The target is a bacterial Cu-Zn superoxide dismutase.

Target sequence: MRTWRILASVALIAFFSAAAQAAPEATRAVAVVHPTQGNQCRGTVWFTVDEGGLVVEARLEGLKPNSRHGFHIHQYGDCSSPDAKSAGDHYNPETHKHGGPDSPDRHAGDLGNVTSDAEGKADYRLVVRDLTINGTRNPVLGRAVIVHAGQDDLKSQPSGDSGARIGCGVIGLAGEPAEPAPPR

Starting minibinder sequence: QSLRELLERFDEEGDGAVADAYLAYESGEEEYRAVLAELLRRALEDPEESARVVRSFKQQFAKLLRERGVDPEDVESRRRFLRELLREVEAA

Predicted complex (target, then binder):
Amino acid sequence: MRTWRILASVALIAFFSAAAQAAPEATRAVAVVHPTQGNQCRGTVWFTVDEGGLVVEARLEGLKPNSRHGFHIHQYGDCSSPDAKSAGDHYNPETHKHGGPDSPDRHAGDLGNVTSDAEGKADYRLVVRDLTINGTRNPVLGRAVIVHAGQDDLKSQPSGDSGARIGCGVIGLAGEPAEPAPPR
Amino acid sequence: QSLRELLERFDEEGDGAVADAYLAYESGEEEYRAVLAELLRRALEDPEESARVVRSFKQQFAKLLRERGVDPEDVESRRRFLRELLREVEAA
């Protein structure tokens, strides 16, 4: 009985040691969005861990003015093809159909739309509870962000009838920001 | 909405187009039944496409493939699975 307890304790220690070797959870990630062939969409998408979930913030330009554009995470961080089809389909680790960001039946990567202003610029913010950067549930690190030519109608399969992919960016770990230079 | 118009939505997809059509059909969206059938027929015409489709299914439907005894690396196993699925879709 005591010998068995000792062996169980050693197994528990070994289990904790293996868990201690897990990669630290990242707090910030970024995708630099580059235009696909024939397009002008560019900008950045930031992913920040917060108490309420994963904060997704995009700042984009080069969009058609006063319009809505489908905005999704795709499975592969592979923007290498001219049309970004190399990124694969919407990130869907929990095996759902396409939906809006408020739908319980949506791809994990279904982030709805960005809305452009009269200058073709968009600011977007959403807090999502079912994504992580590199945690256990639905990690986005190494995936791609895609901006679409058309509006996501939030229901049509497979992609909300959003049309062609006009911007693509691979999600990577963010570096530490440099301190601002002191004023002269 | 015509079958051609629905198929055009799936032309923007990569290797997961058949899996997406399957999800839509299985969720009760009957309009995607003809889309799924057509995409399966296209996949069966080309062994490379059959392989891409089944690999996409492995990523999203690993349990389904195991239950049906599908070997994603075997040409005949892939084609048998896709033919069976097509028959089921056309019979439904």

All structures and binding effects described here are predicted by computation, and none has been measured.

In the binder's first helix, Phe10 rests against the target's Gln157 and Pro158, and the backbone of Asp11 hydrogen-bonds to the target's Lys85. What does mutating Phe10 to Tyr and Asp11 to Asn do to affinity? It lowers predicted affinity sharply, so the starting design stays. The variant cannot be placed reliably on the target, and either the added hydroxyl or the lost charge could be responsible.

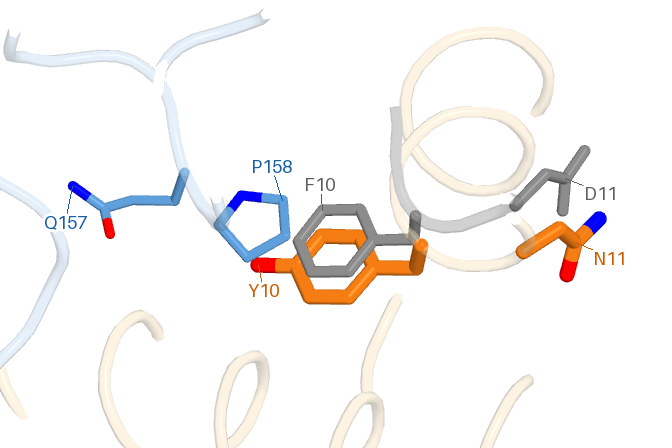
Phe10 to Tyr and Asp11 to Asn, with old side chains in gray, new ones in orange and the target's Gln157 and Pro158 in blue. Here and below, any dashes link polar atoms that lie close in one sampled model; the description keeps to bonds found in a majority of the models.

The binder's Asp20, in helix 2, touches the target's Pro158. Is Asp20 to Tyr a favourable change? No, it is predicted to be strongly unfavourable and is dropped. No dependable bound structure emerges, perhaps because the ring is too bulky for this site.

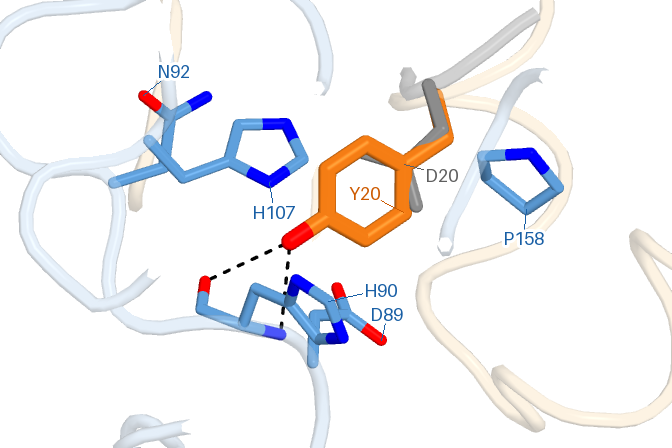
Asp20 to Tyr, near the target's Asp89, His107 and Pro158.

While Asp20 meets Pro158, the binder's loop residue Phe61 lies against the target's Thr95. How does Asp20 to Glu with Phe61 to His rate? Beneficial, by prediction, making this the best design so far. Glu20 keeps the Pro158 contact and hydrogen-bonds to the target's His107, though it nears the like-charged Asp89. His61 still touches Thr95 and may suit its polar surroundings better. This variant cannot separate the two effects.

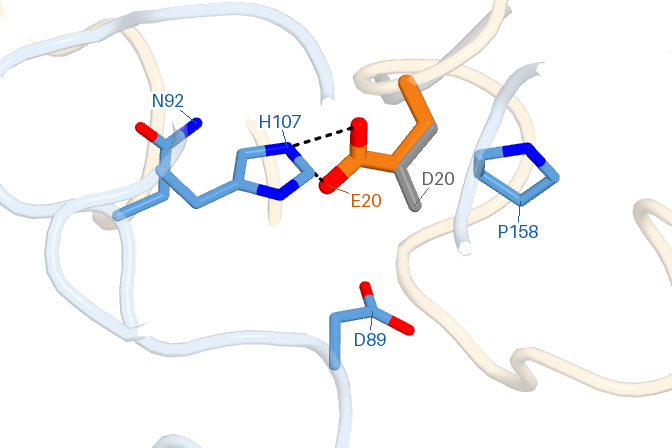
Asp20 to Glu, with the target's Asp89, His107 and Pro158.

Gln60, in the binder's helix 4, hydrogen-bonds to the target's Asp89 and Asn92, and through its backbone to Thr95. How does Gln60 to Gly affect the bound state? The modelled complex is destabilised, and Gln60 stays. Glycine keeps only the backbone bond, and the binder's Ser27 loses its bond to the target's Lys97. These losses probably matter in this version of the interface.

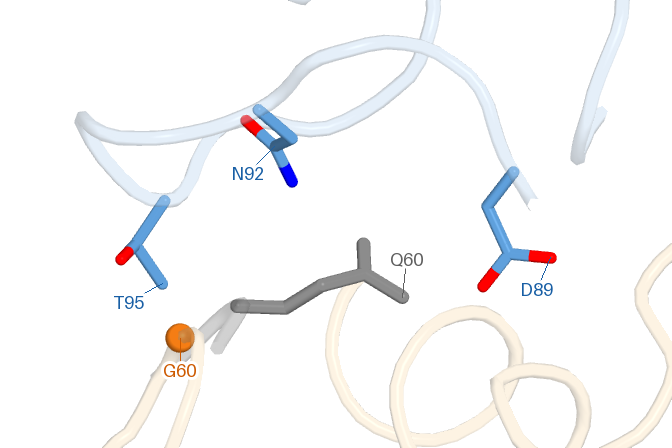
Gln60 to Gly, with the target's Asp89, Asn92 and Thr95.

The binder's Glu20 touches the target's His107 and Pro158, close to Asp89. Which way does affinity move with Glu20 to Asp? Upward, in the prediction, and the mutation is kept. The shorter acid bonds to His107 and touches Pro158 while staying clear of Asp89, probably easing repulsion. The design now differs from the start only by His61, so that mutation appears helpful on its own.

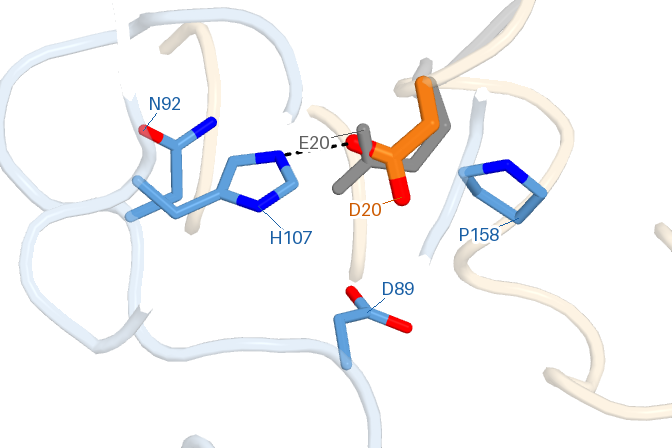
Glu20 to Asp, with the target's Asp89, His107 and Pro158.

Glu12, in the binder's first helix, only grazes the target's Lys85, Gly163 and Ala164. Would Glu12 to Ala alter the binder's hold? Probably not; the predicted hold is about the same, and Glu12 stays. Ala12 bonds to Lys85 through its backbone, while contacts shift around the binder's Gln59 and Gln60. The glutamate side chain seems to contribute little.

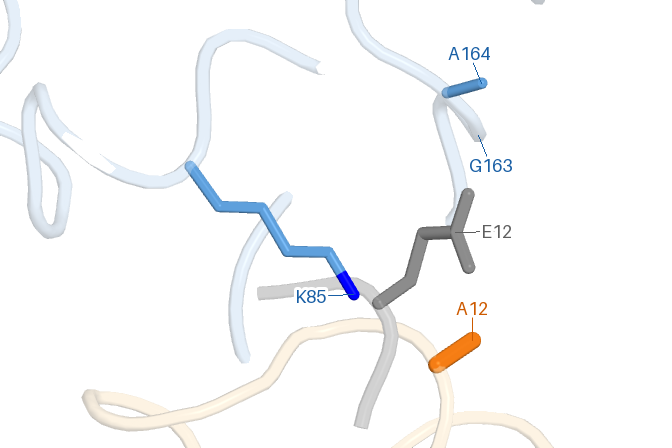
Glu12 to Ala, with the target's Lys85, Gly163 and Ala164.

The binder's loop residue Glu13 touches the target's Pro158, hydrogen-bonds to Ser159 and forms a salt bridge with Arg165. Ala24, in binder helix 2, touches the target's Gln157. What do Glu13 to Gln and Ala24 to Phe do to affinity? Predicted affinity falls steeply, and neither is kept. The binding arrangement becomes uncertain. Losing the charge, crowding Gln157 with a ring, or both could explain it.

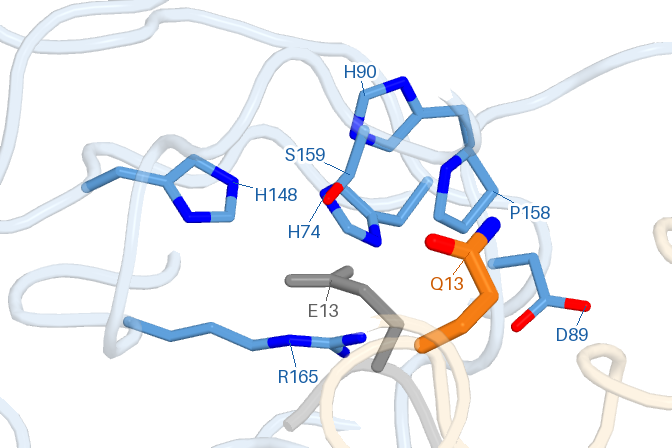
Glu13 to Gln, with target residues including Pro158, Ser159 and Arg165.

Neither the binder's Glu73, in a loop, nor Val75, in helix 6, makes lasting contact with the target. Is Glu73 to Ala with Val75 to Pro favourable? Yes, it is predicted to be, and this becomes the best design so far. Both positions remain off the interface, while the binder's Glu13 trades its bond to the target's Ser159 side chain for bonds to the backbone of Ser159 and Asp161. Proline might steady the start of its helix, but the contacts offer no clear explanation.

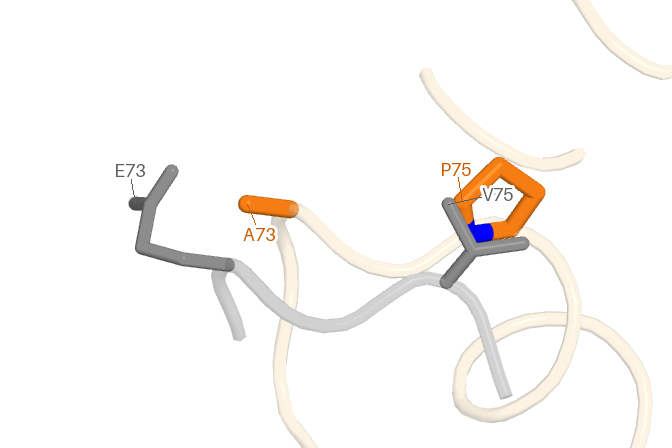
Glu73 to Ala and Val75 to Pro, with no target residue near enough to draw.

Arg9, in the binder's first helix, bonds to the backbone of the target's Gln157 and touches Asp161. The binder's loop residue Gly14 brushes the target's Lys85, Asp89 and Arg165. How does Arg9 to His with Gly14 to Arg rate? Very harmful, by prediction, so both are dropped. His9 keeps only the Asp161 contact, Arg14 finds no stable partner, and the binder's Asp11 loses its bond to Lys85. Histidine may lack the reach, or the loop may need glycine's flexibility.

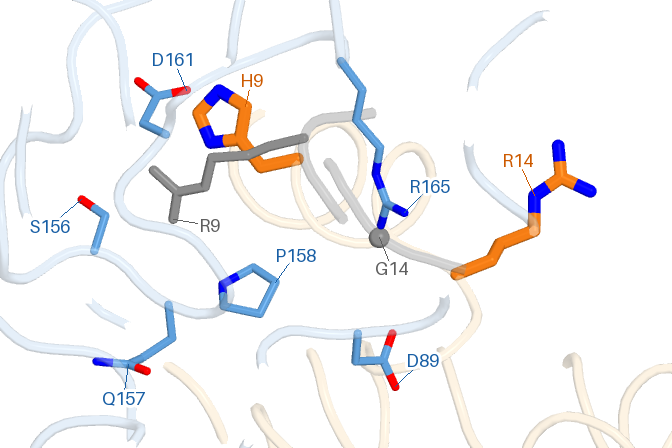
Arg9 to His and Gly14 to Arg, with the target's Asp89, Gln157, Asp161 and Arg165.

Ser27, in binder helix 2, hydrogen-bonds to the target's Lys97, while the binder's Gln60 now bonds to the target's Asn92 and His90 backbone. How do Ser27 to Glu and Gln60 to Tyr affect the bound state? It is greatly destabilised in the model, and neither is kept. No trustworthy placement is found. Glutamate could in principle pair with lysine, but either larger side chain may fit poorly.

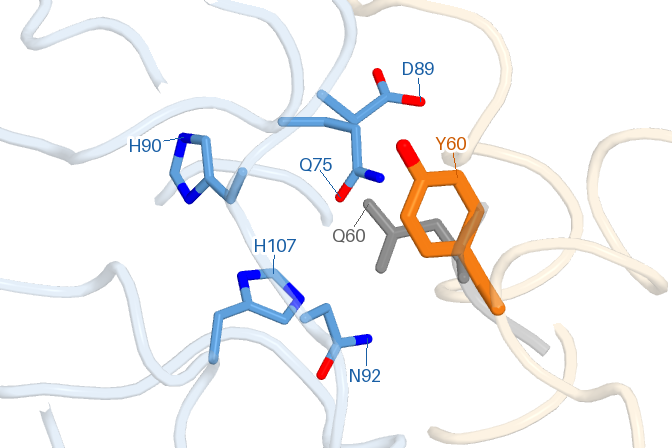
Gln60 to Tyr, with target residues including Asp89, His90 and Asn92.

The binder's Gln60 still bonds to the target's His90 and Asn92. Which way does affinity move with Gln60 to Gly, now that the binder carries Asp20, Ala73 and Pro75? Predicted affinity rises, and glycine is adopted. Gly60 only skims the target's Asn92 and Thr95, but the binder's Glu13 regains its Arg165 salt bridge and its bond to the Ser159 side chain. The binder may seat differently here. Since this mutation was unfavourable earlier, its value seems to depend on the rest of the design.

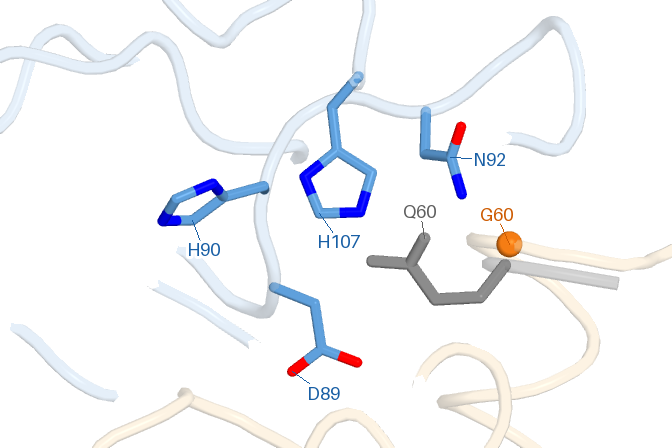
Gln60 to Gly, with the target's Asp89, His90 and Asn92.

In the binder's loops, Ala17 touches the target's Pro158 and bonds through its backbone to Asp89, while His61 touches the target's Thr95. Would Ala17 to Leu with His61 to Gln alter the hold? Yes, the predicted hold weakens greatly, and both are dropped. The Pro158 and Thr95 contacts survive, but binder residues 15 and 17 lose their backbone bonds to Asp89, and Ser27 releases the target's Lys97. Leucine may displace its loop, though Gln61 could also contribute.

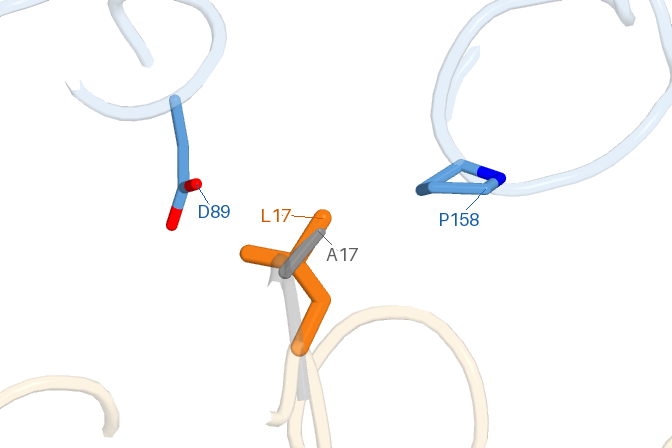
Ala17 to Leu, with the target's Asp89 and Pro158.

The binder's Glu13 pairs with the target's Arg165, bonds to Ser159 and touches Pro158, with Asp89 nearby. What does Glu13 to Gln alone do to affinity? It lowers predicted affinity, so Glu13 stays. Gln13 hydrogen-bonds to Ser159, Arg165 and the target's Gly163 backbone, but cannot form a salt bridge. The charge pair appears to be worth more than the added bonds, even with Asp89 close by.

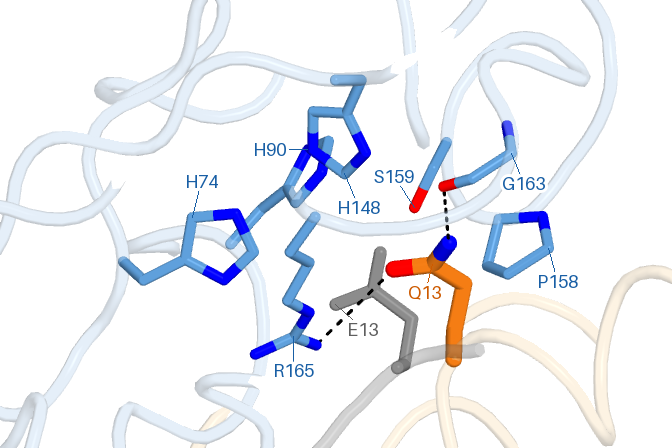
Glu13 to Gln, with the target's Pro158, Ser159, Gly163 and Arg165.

The binder's Ser27 hydrogen-bonds to the target's Lys97. Is Ser27 to Asn favourable? No, it is predicted to be highly unfavourable and is dropped. Asn27 makes no lasting target contact, and the binder's Arg9 loses a salt bridge to the target's Asp161. Serine's short hydroxyl probably fits a geometry that larger polar groups cannot match.

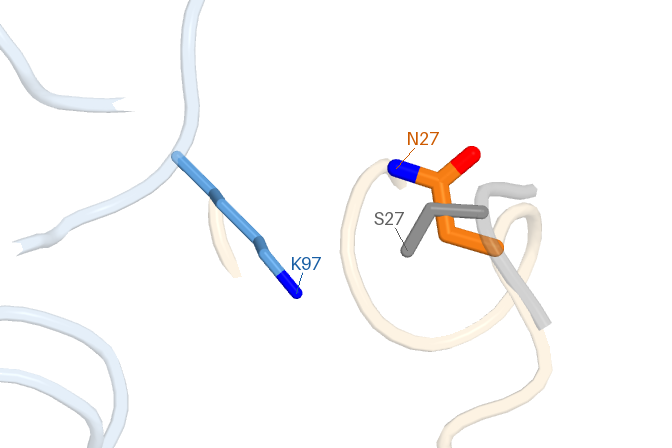
Ser27 to Asn, with the target's Lys97.

The binder's Gly60 lightly touches the target's Asn92 and Thr95. How does Gly60 to Met rate? Very harmful, by prediction, so glycine stays. Met60 lies against the target's Asp89 and Asn92 and bonds through its backbone to Thr95, but the binder's Asp15 and Ala17 lose their backbone bonds to Asp89. Unlike glutamine, methionine offers these polar residues no good side-chain hydrogen bond, and it may disturb Asp89.

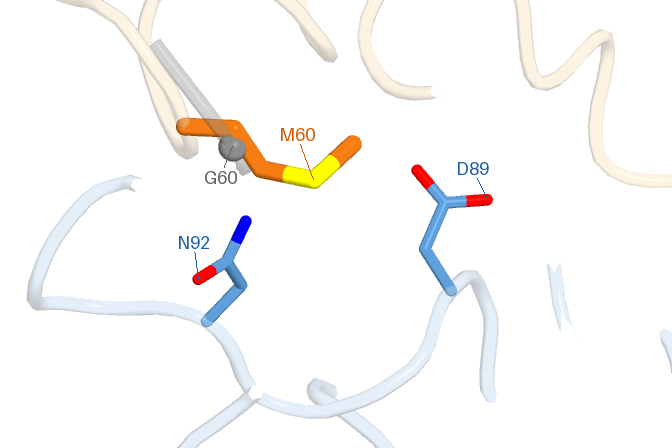
Gly60 to Met, with the target's Asp89 and Asn92.

Gln59, in binder helix 4, nestles against the target's Gln75, Tyr76 and Asp89 and bonds to the Asp89 backbone. How does Gln59 to Glu affect the bound state? The modelled complex is strongly destabilised, and Gln59 stays. Glu59 hydrogen-bonds to Gln75 and Tyr76 but leaves Asp89, and the binder's Glu13 loses its Arg165 salt bridge. Glutamate cannot donate a hydrogen bond as the amide does, and Asp89 probably repels it.

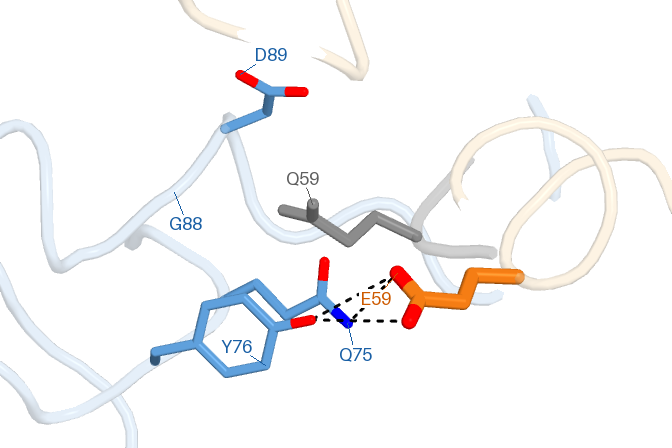
Gln59 to Glu, with the target's Gln75, Tyr76 and Asp89.

The best design overall carries Gln60 to Gly, Phe61 to His, Glu73 to Ala and Val75 to Pro. It is predicted to bind far better than the start, with a confidently modelled interface.

Final sequence: QSLRELLERFDEEGDGAVADAYLAYESGEEEYRAVLAELLRRALEDPEESARVVRSFKQGHAKLLRERGVDPADPESRRRFLRELLREVEAA

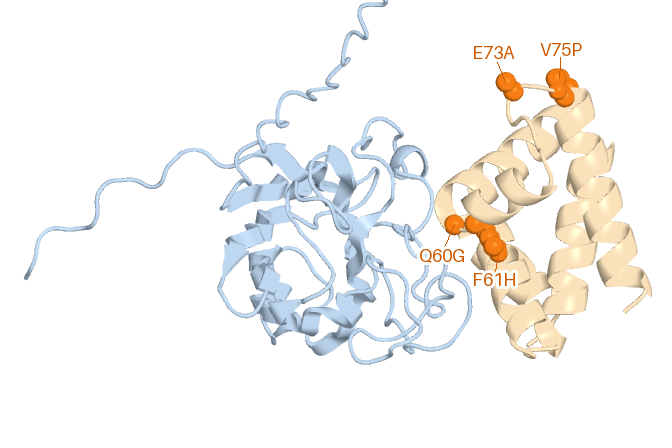
The final complex, with the target in pale blue, the binder in pale orange and side chains that differ from the start as orange spheres.

Against this target, the predictions favour a compact binder loop, with Gly14, Asp15 and Ala17 offering backbone bonds to the target's Asp89, supported by the binder's Ser56 and a neutral amide at 59. They favour glutamate at binder position 13 for the target's Arg165, a short acid at 20 for His107, serine at 27 for Lys97 and histidine at 61 beside Thr95. Glycine at 60 is preferred only in the later design, which includes Ala73 and Pro75 away from the interface.

The modelled interface also uses binder residues never mutated singly: Arg9 and Glu29 pair with the target's Asp161 and Lys97, the Asp11 backbone bonds to Lys85, aromatic Phe10 and Tyr32 cover Gln157, and Leu23 meets Thr95 and His96. The predictions argue against neutralising Glu13, adding negative charge near Asp89, placing a ring at 20 or methionine at 60, and enlarging Ser27.